# A helical minibinder against a TilS substrate binding domain

The starting design was a 77-residue helical minibinder that rested its first and third helices against the target, a TilS substrate binding domain protein from Pseudomonadota. All structures and binding changes here are a model's predictions, not experimental observations.

Target sequence: MALGLPPRIDGLQALSRPRQANALRHWLRQVHGTSASKAQLDELLDQLADCTTRGHHLHLKIGRGFVRRQGDTLEWHAA

Starting binder: PSKKEIIEMGKDIVFELMDIVDRIYELSQAAGGGAAASLGLSLTDKEYDEYLEMFDEMYDELDEMEEEVEAEEAAAQ

Predicted starting complex, target first:
């Protein structure tokens, strides 16, 4: 499943976990040319489930960079 | 082709399969699924999620194989 870019957090939270994983792998590969390990992706999905509109911070190593929350969307930045 | 090239080809194939399954699912959802049913191409929500889980597992195995190849190459240097 392909998402708009950058992916919206509320859009991701509306998806089942397998769909969230699919969308995030597509985003990372297509836009950033990177991939997450199983452990990295599982942690991202777990933190995404806890993410709220009250400014929950999200900053995780994904591939050779980091995913962080930027307002209503996620961003990936190379290390 | 090298082991790393074969593994990358495998990852490309998994993404292509994901894209195909995504398209079938979109057709299953469009206009109540009538077009997809007419062609005998439909996926329930459960079937779609099961395919995505299977592809995610395949991708994880390929990623583990790549890590093993990279570790072997690093040890050889």
């Amino acid at each position: 499943m392909a998402l708009g870019l950058p992916p919206r957090i509320d859009g991701l939270q509306a998806l089942s976990r397998p769909r969230q994983a699919n969308a995030l792998r597509h985003w990372l590969r297509q836009v950033h040319g990177t991939s997450a390990s199983k452990a990295q992706l599982d942690e991202l999905l777990d933190q995404l489930a806890d993410c709220t509109t009250r400014g929950h911070h999200l900053h995780l190593k994904i591939g050779r960079g980091f995913v962080r929350r930027q307002g209503d969307t996620l961003e990936w930045h190379a290390a | 082709p090298s082991k790393k090239e074969i593994i990358e080809m495998g990852k490309d194939i998994v993404f292509e399969l994901m894209d195909i399954v995504d398209r079938i699912y979109e057709l299953s959802q469009a206009a109540g699924g009538g077009a997809a049913a007419s062609l005998g191409l439909s996926l329930t929500d459960k079937e779609y999620d099961e395919y995505l889980e299977m592809f995610d597992e395949m991708y994880d195995e390929l990623d583990e194989m790549e890590e093993e190849v990279e570790a072997e190459e690093a040890a050889a240097q």

The target offered a strongly basic face. On binder helix 1, Glu8 and Asp12 paired with target Arg29, while Phe15, Met18 and Asp19 gathered around target His26. On helix 3, Asp49 paired with target Arg19, Leu52 lay against target Pro18, Arg19 and Asn22, and Asp56 and Asp60 paired with target Arg25. Each mutant was built on, and compared with, the best design so far, called the parent.

## Around target His26, Pro18 and Asn22

Following p.Met18Ser, the complex showed greatly improved predicted binding. Methionine on helix 1 had leaned on target His26, whereas serine only grazed His26 and Asn22. Binder Phe15 traded target Arg25 for Gln30, and Asp56 gained a salt bridge to target Lys38, although the Glu8 salt bridge and Asp19 hydrogen bond disappeared. Removing bulk may have let the helices settle more comfortably. This mutant became the parent.

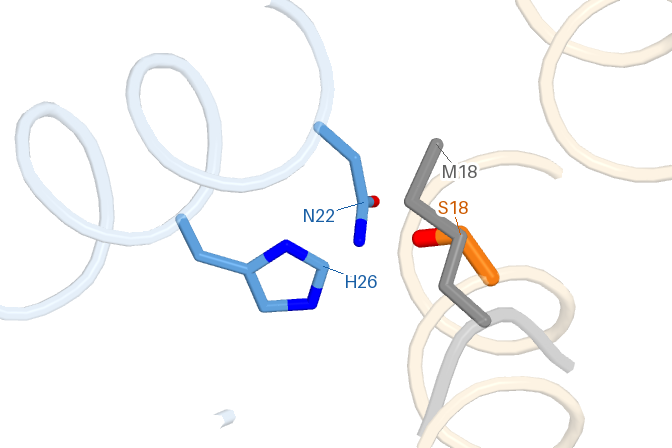
The p.Met18Ser swap near target Asn22 and His26, with the old side chain gray, the new one orange and target residues blue. Only one of the repeated predictions is pictured each time, with dashes for its possible hydrogen bonds; some don't hold up in repeat predictions, and the text doesn't count them.

The p.Leu52Tyr change hurt predicted binding badly. Leucine on helix 3 had nestled among target Pro18, Arg19 and Asn22, and with tyrosine the model could not place the binder reliably. A long, rigid ring probably did not fit there, so leucine stayed.

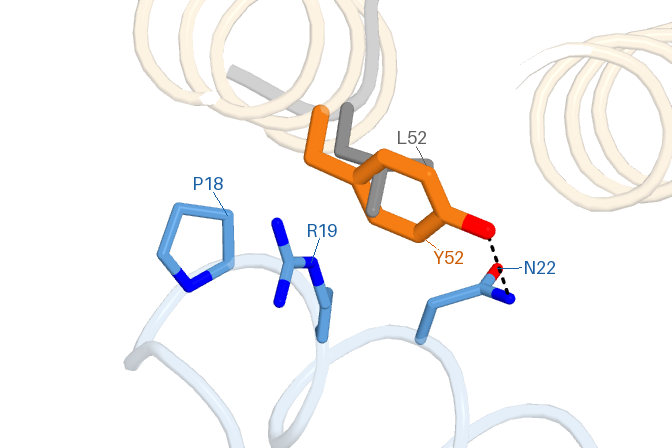
The p.Leu52Tyr swap beside target Pro18, Arg19 and Asn22.

Per the model, binding after p.Asp22Gly + p.Glu53Val + p.Tyr59Asp fell far below the parent's. Glycine on helix 1 gave up a hydrogen bond to target Asn22. On helix 3, Val53 still touched target Pro18 and Asp59 still touched target Arg25, but Asp56 and Asp63 lost hold of target Lys38 and Ser37, respectively. Glycine's poor helix propensity or the missing aromatic ring could have mattered, and all three swaps were dropped.

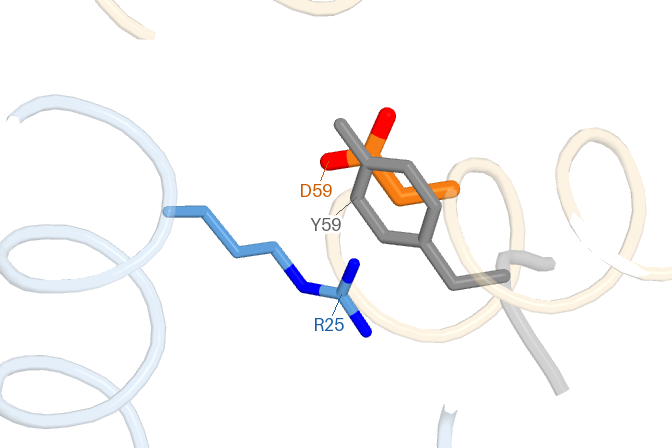
The p.Tyr59Asp swap beside target Arg25.

Benchmarked against the parent, p.Asp49Ser ranked lower for predicted binding and was discarded. The helix 3 aspartate had formed a salt bridge with target Arg19, while the short, neutral serine merely brushed target Pro18. Binder Tyr25 also lost Arg19, suggesting that the acid had held the arginine where the tyrosine could reach it.

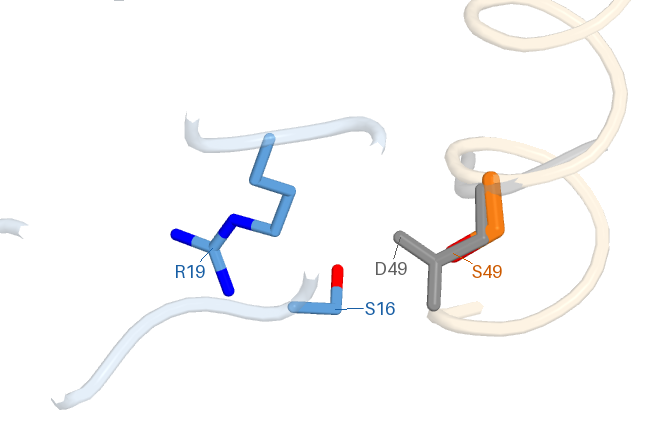
The p.Asp49Ser swap with target Ser16 and Arg19.

In the model, p.Asp19Lys + p.Ala36Ser + p.Glu53Ile appeared to improve binding. On helix 1, Asp19 had skimmed target His26, and lysine skimmed both His26 and Gln30. Position 36 on helix 2 made no lasting contact either way. Isoleucine on helix 3 took over glutamate's contact with target Pro18, plausibly a better match for that nonpolar ring, and binder Ser18 gained a hydrogen bond to target His26. No swap could be credited alone, and all three entered the parent.

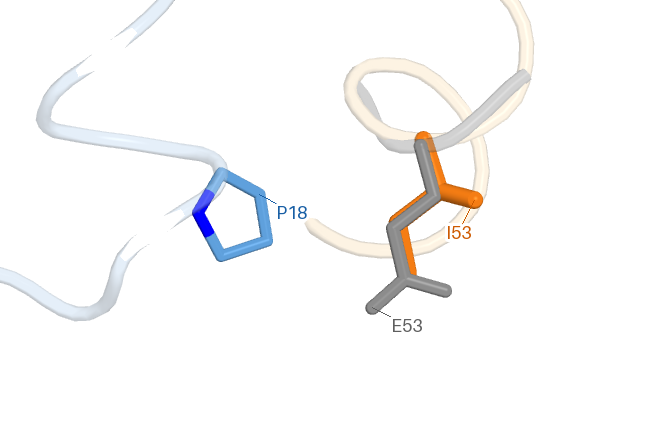
The p.Glu53Ile swap against target Pro18.

Following p.Asp22Glu + p.Asp45Ile + p.Leu52Met, predicted binding was severely impaired, leaving no dependable pose. Binder Asp22 had hydrogen-bonded to target Asn22, His26 and the Met1 backbone, while Asp45 on helix 3 had hardly reached target Arg19. A longer acid might have overshot its partners, or flexible methionine might have filled the Leu52 site poorly. The parent was retained.

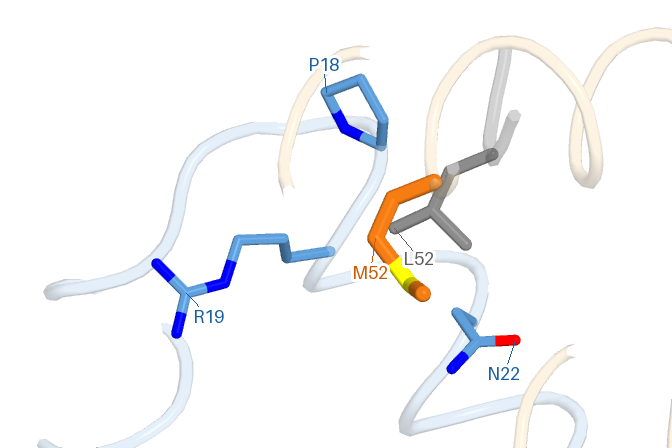
The p.Leu52Met swap among target Pro18, Arg19 and Asn22.

The p.Asp22Tyr change hurt binding in the prediction and was set aside. Tyrosine kept the bond to the target Met1 backbone and lay against that residue, but lost the bonds to target Asn22 and His26. Binder Ser18 also let go of His26. New salt bridges from binder Asp45 and Asp56 did not compensate, so the compact carboxylate seemed better suited to this polar cluster.

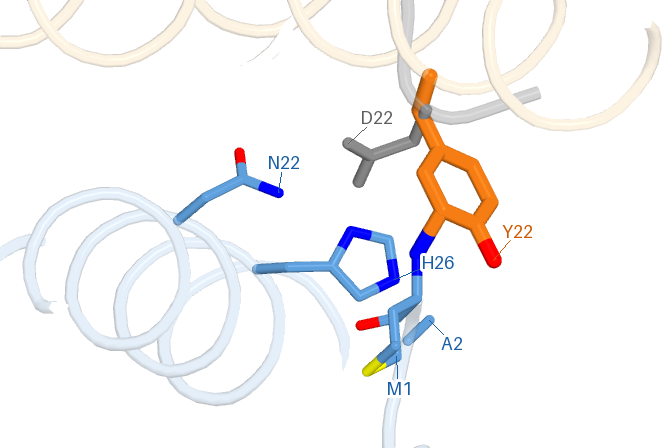
The p.Asp22Tyr swap with target Met1, Ala2, Asn22 and His26.

## Helix 3 beside target Arg25 and Lys38

Per the model, binding after p.Asp56Leu + p.Tyr59Val + p.Asp60Leu dropped steeply, and no trustworthy pose emerged. Both aspartates had contacted target Lys38, Asp56 through a salt bridge, and Tyr59 had rested on target Arg25. An aliphatic stretch presumably offered these positive charges little in exchange for their water. The swaps were rejected.

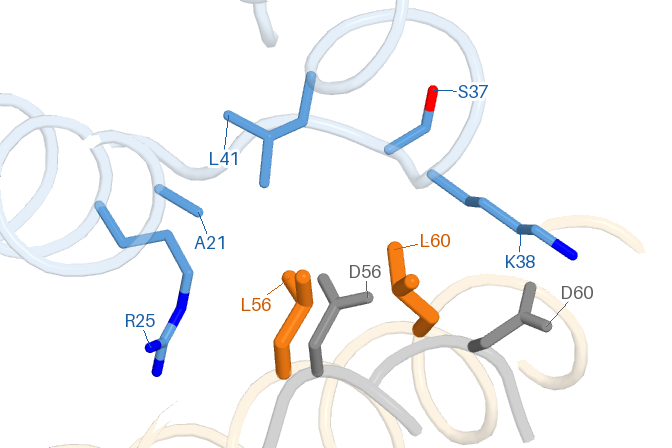
The p.Asp56Leu and p.Asp60Leu swaps near target Arg25, Ser37 and Lys38.

Benchmarked against the parent, p.Tyr59Lys + p.Asp60Glu ranked far lower for predicted binding. Lys59 still touched target Arg25 but put a positive charge where an aromatic ring had been, while Glu60 preserved the contact with target Lys38. Repulsion was a plausible cause, despite a new salt bridge from binder Asp56 to Arg25. The pair was not kept.

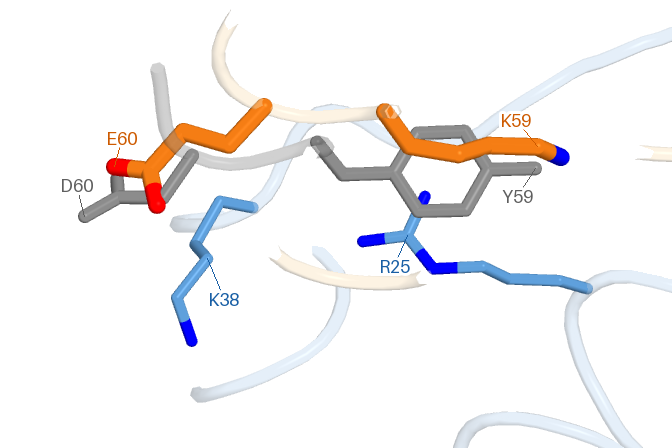
The p.Tyr59Lys and p.Asp60Glu swaps with target Arg25 and Lys38.

The p.Met65Leu swap appeared to have essentially no effect on modelled binding. Neither side chain at this helix 3 position engaged the target consistently, as fitted a neutral result. The parent kept methionine.

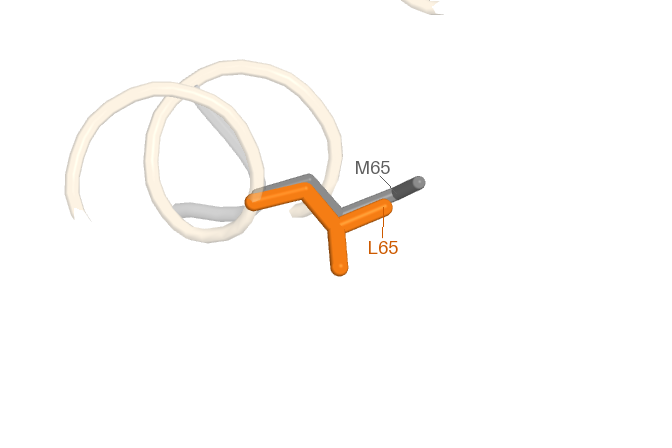
The p.Met65Leu swap, with no target residue close enough to be drawn.

Following p.Asp60Glu + p.Ala71Lys, the complex showed improved predicted binding, and both swaps joined the parent. Glu60 touched target Lys38 as aspartate had, and position 71, farther along helix 3, remained clear of the target. The contacts did not explain the gain, though glutamate's longer reach or greater helix propensity might have helped. Its success here pointed to Lys59 as the earlier pair's problem.

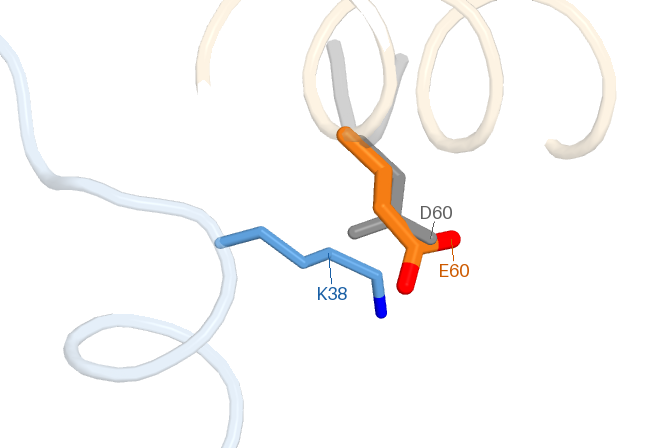
The p.Asp60Glu swap beside target Lys38.

## Around target Arg19 and Arg29

The p.Asp12Gln + p.Tyr48Trp change hurt predicted binding and was dropped. On helix 1, glutamine reduced the salt bridge with target Arg29 to a hydrogen bond. On helix 3, tryptophan still lay against target Arg19 but lacked tyrosine's hydroxyl bond to target Asn22. Binder Tyr25 lost Arg19 as well, perhaps disturbed by the larger ring.

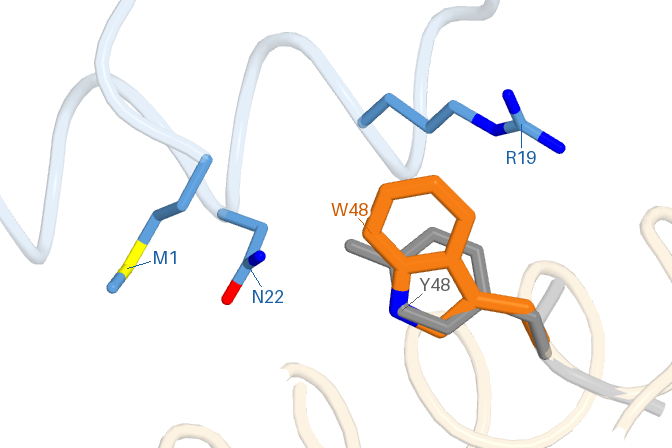
The p.Tyr48Trp swap with target Met1, Arg19 and Asn22.

Per the model, binding after p.Tyr48Arg + p.Asp63Ala moved sharply downward. Arg48 lost the bond to target Asn22 and brought a like charge up to target Arg19. Asp63 on helix 3 had touched target Ser37 and bonded to the Lys38 backbone, whereas alanine only skimmed the neighboring loop. Binder Phe15, Ser18 and Asp22 also lost contacts. Either swap could have unsettled the interface, and neither was kept.

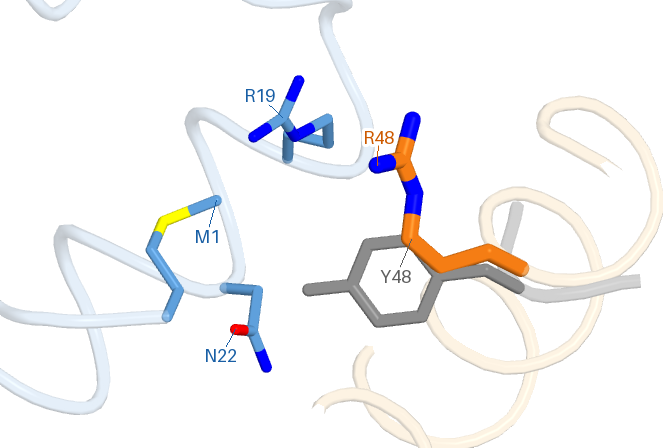
The p.Tyr48Arg swap near target Met1, Arg19 and Asn22.

Benchmarked against the parent, p.Tyr48Trp + p.Glu60Asp ranked much lower in the prediction and was also discarded. Trp48 touched target Met1 and Arg19, but again the bond to target Asn22 and binder Tyr25's hold on Arg19 vanished, implicating tryptophan in those losses. Asp60 still touched target Lys38. The steeper fall was consistent with a preference for Glu60, without isolating it.

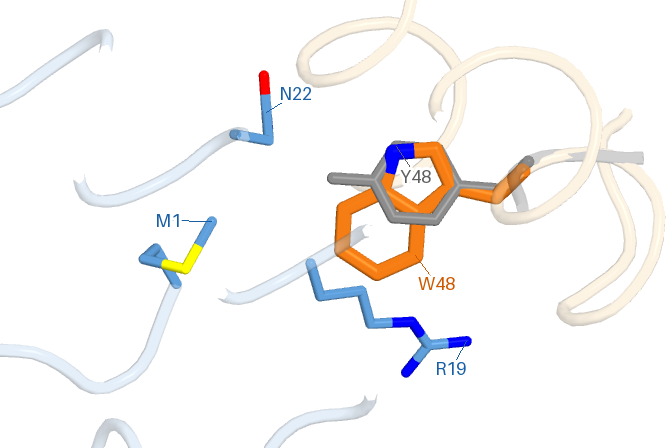
The p.Tyr48Trp swap beside target Met1, Arg19 and Asn22.

In the model, p.Asp12Glu + p.Leu52Phe + p.Glu60Met appeared to impair binding heavily, with no credible pose. The swaps lengthened the acid facing target Arg29, put a ring against target Pro18 and removed a charge beside target Lys38. Every replacement of binder Leu52 had ended without a reliable pose, suggesting a strict shape requirement, although only tyrosine was tested alone. The parent stood.

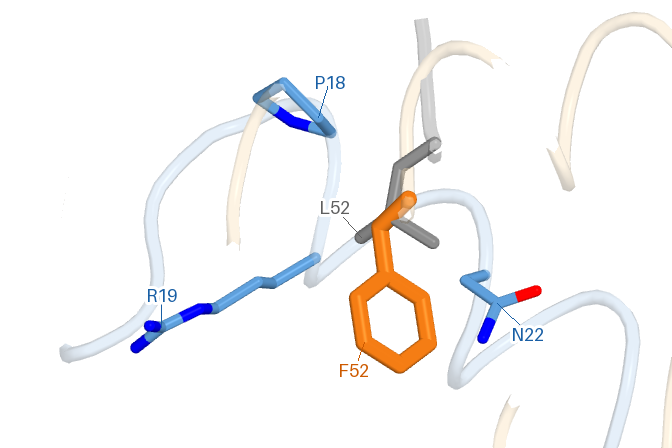
The p.Leu52Phe swap at target Pro18, Arg19 and Asn22.

## The loop around target Ser37

Following p.Phe15Thr + p.Glu60Tyr + p.Asp63His, predicted binding was strongly impaired. Phe15 had spread across target His26, Arg29 and Gln30, which small threonine could scarcely reach. Tyr60 touched target Ser37, Lys38 and Leu41, while His63 bonded to target Ser35 instead of the Lys38 backbone. These new contacts apparently could not make up for a ring and two acids, and the mutant was dropped.

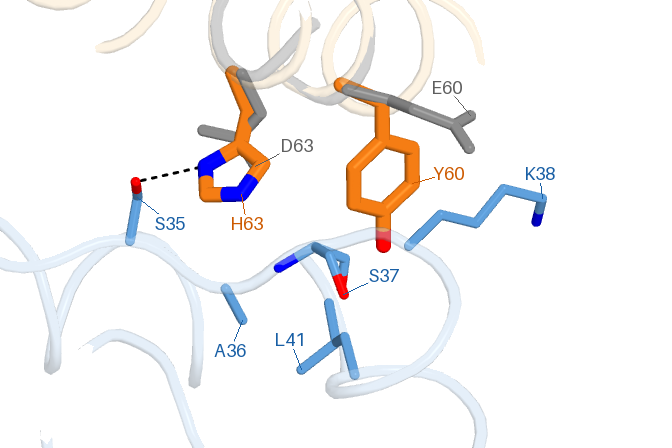
The p.Asp63His and p.Glu60Tyr swaps near target Ser35, Ala36, Ser37, Lys38 and Leu41, with the old binder laid onto the new pose.

The p.Asp63Ser change greatly hurt predicted binding and was not kept. Serine preserved the hydrogen bond to the target Lys38 backbone but no longer rested on target Ser37. That small contact change hardly explained so large a fall. Negative charge near Lys38 may have mattered, since the alanine and histidine mutants had lacked it too.

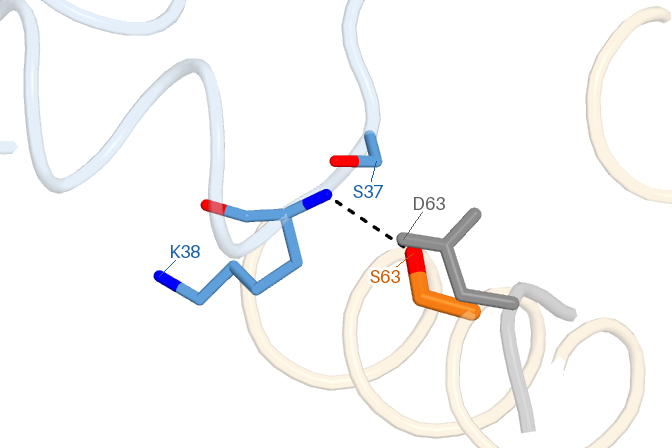
The p.Asp63Ser swap with target Ser37 and Lys38.

## The interface as a whole

The best design carried p.Met18Ser + p.Asp19Lys + p.Ala36Ser + p.Glu53Ile + p.Asp60Glu + p.Ala71Lys. Its predicted binding was far better than the starting design's, with a confidently modelled interface.

Final binder: PSKKEIIEMGKDIVFELSKIVDRIYELSQAAGGGASASLGLSLTDKEYDEYLIMFDEMYEELDEMEEEVEKEEAAAQ

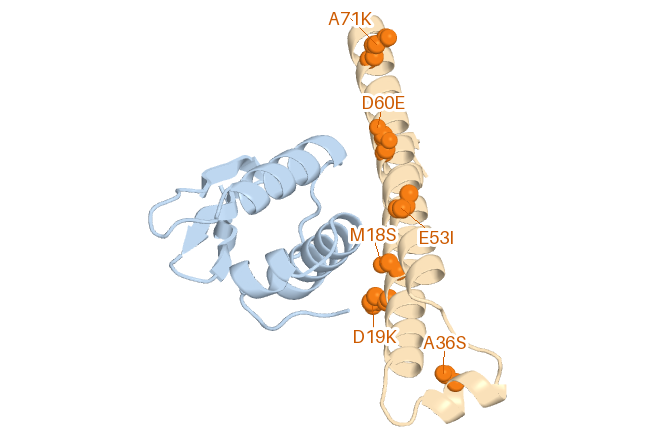
The whole final complex, with the target pale blue, the binder pale orange and side chains that differ from the start as orange spheres.

The predictions favored binder acids facing the target's positive charges: Asp49 at Arg19, Asp63 by Ser37 and Lys38, and, on evidence from combined swaps, Asp12 at Arg29 and Asp56 and Glu60 at Lys38. Small polar side chains, Ser18 and Asp22, suited the area around target Asn22 and His26. Binder Leu52 fitted against target Pro18, with Ile53 a plausible partner. Aromatic rings lay along the target's arginines, with Tyr25 and Tyr48 on Arg19, Tyr59 on Arg25 and Phe15 on Arg29.

The predictions argued against bulk at binder positions 18 and 22, rings at 52 and removal of the interface acids. Less directly, they disfavored tryptophan at 48 and positive charges at 48 or 59, next to the target's arginines.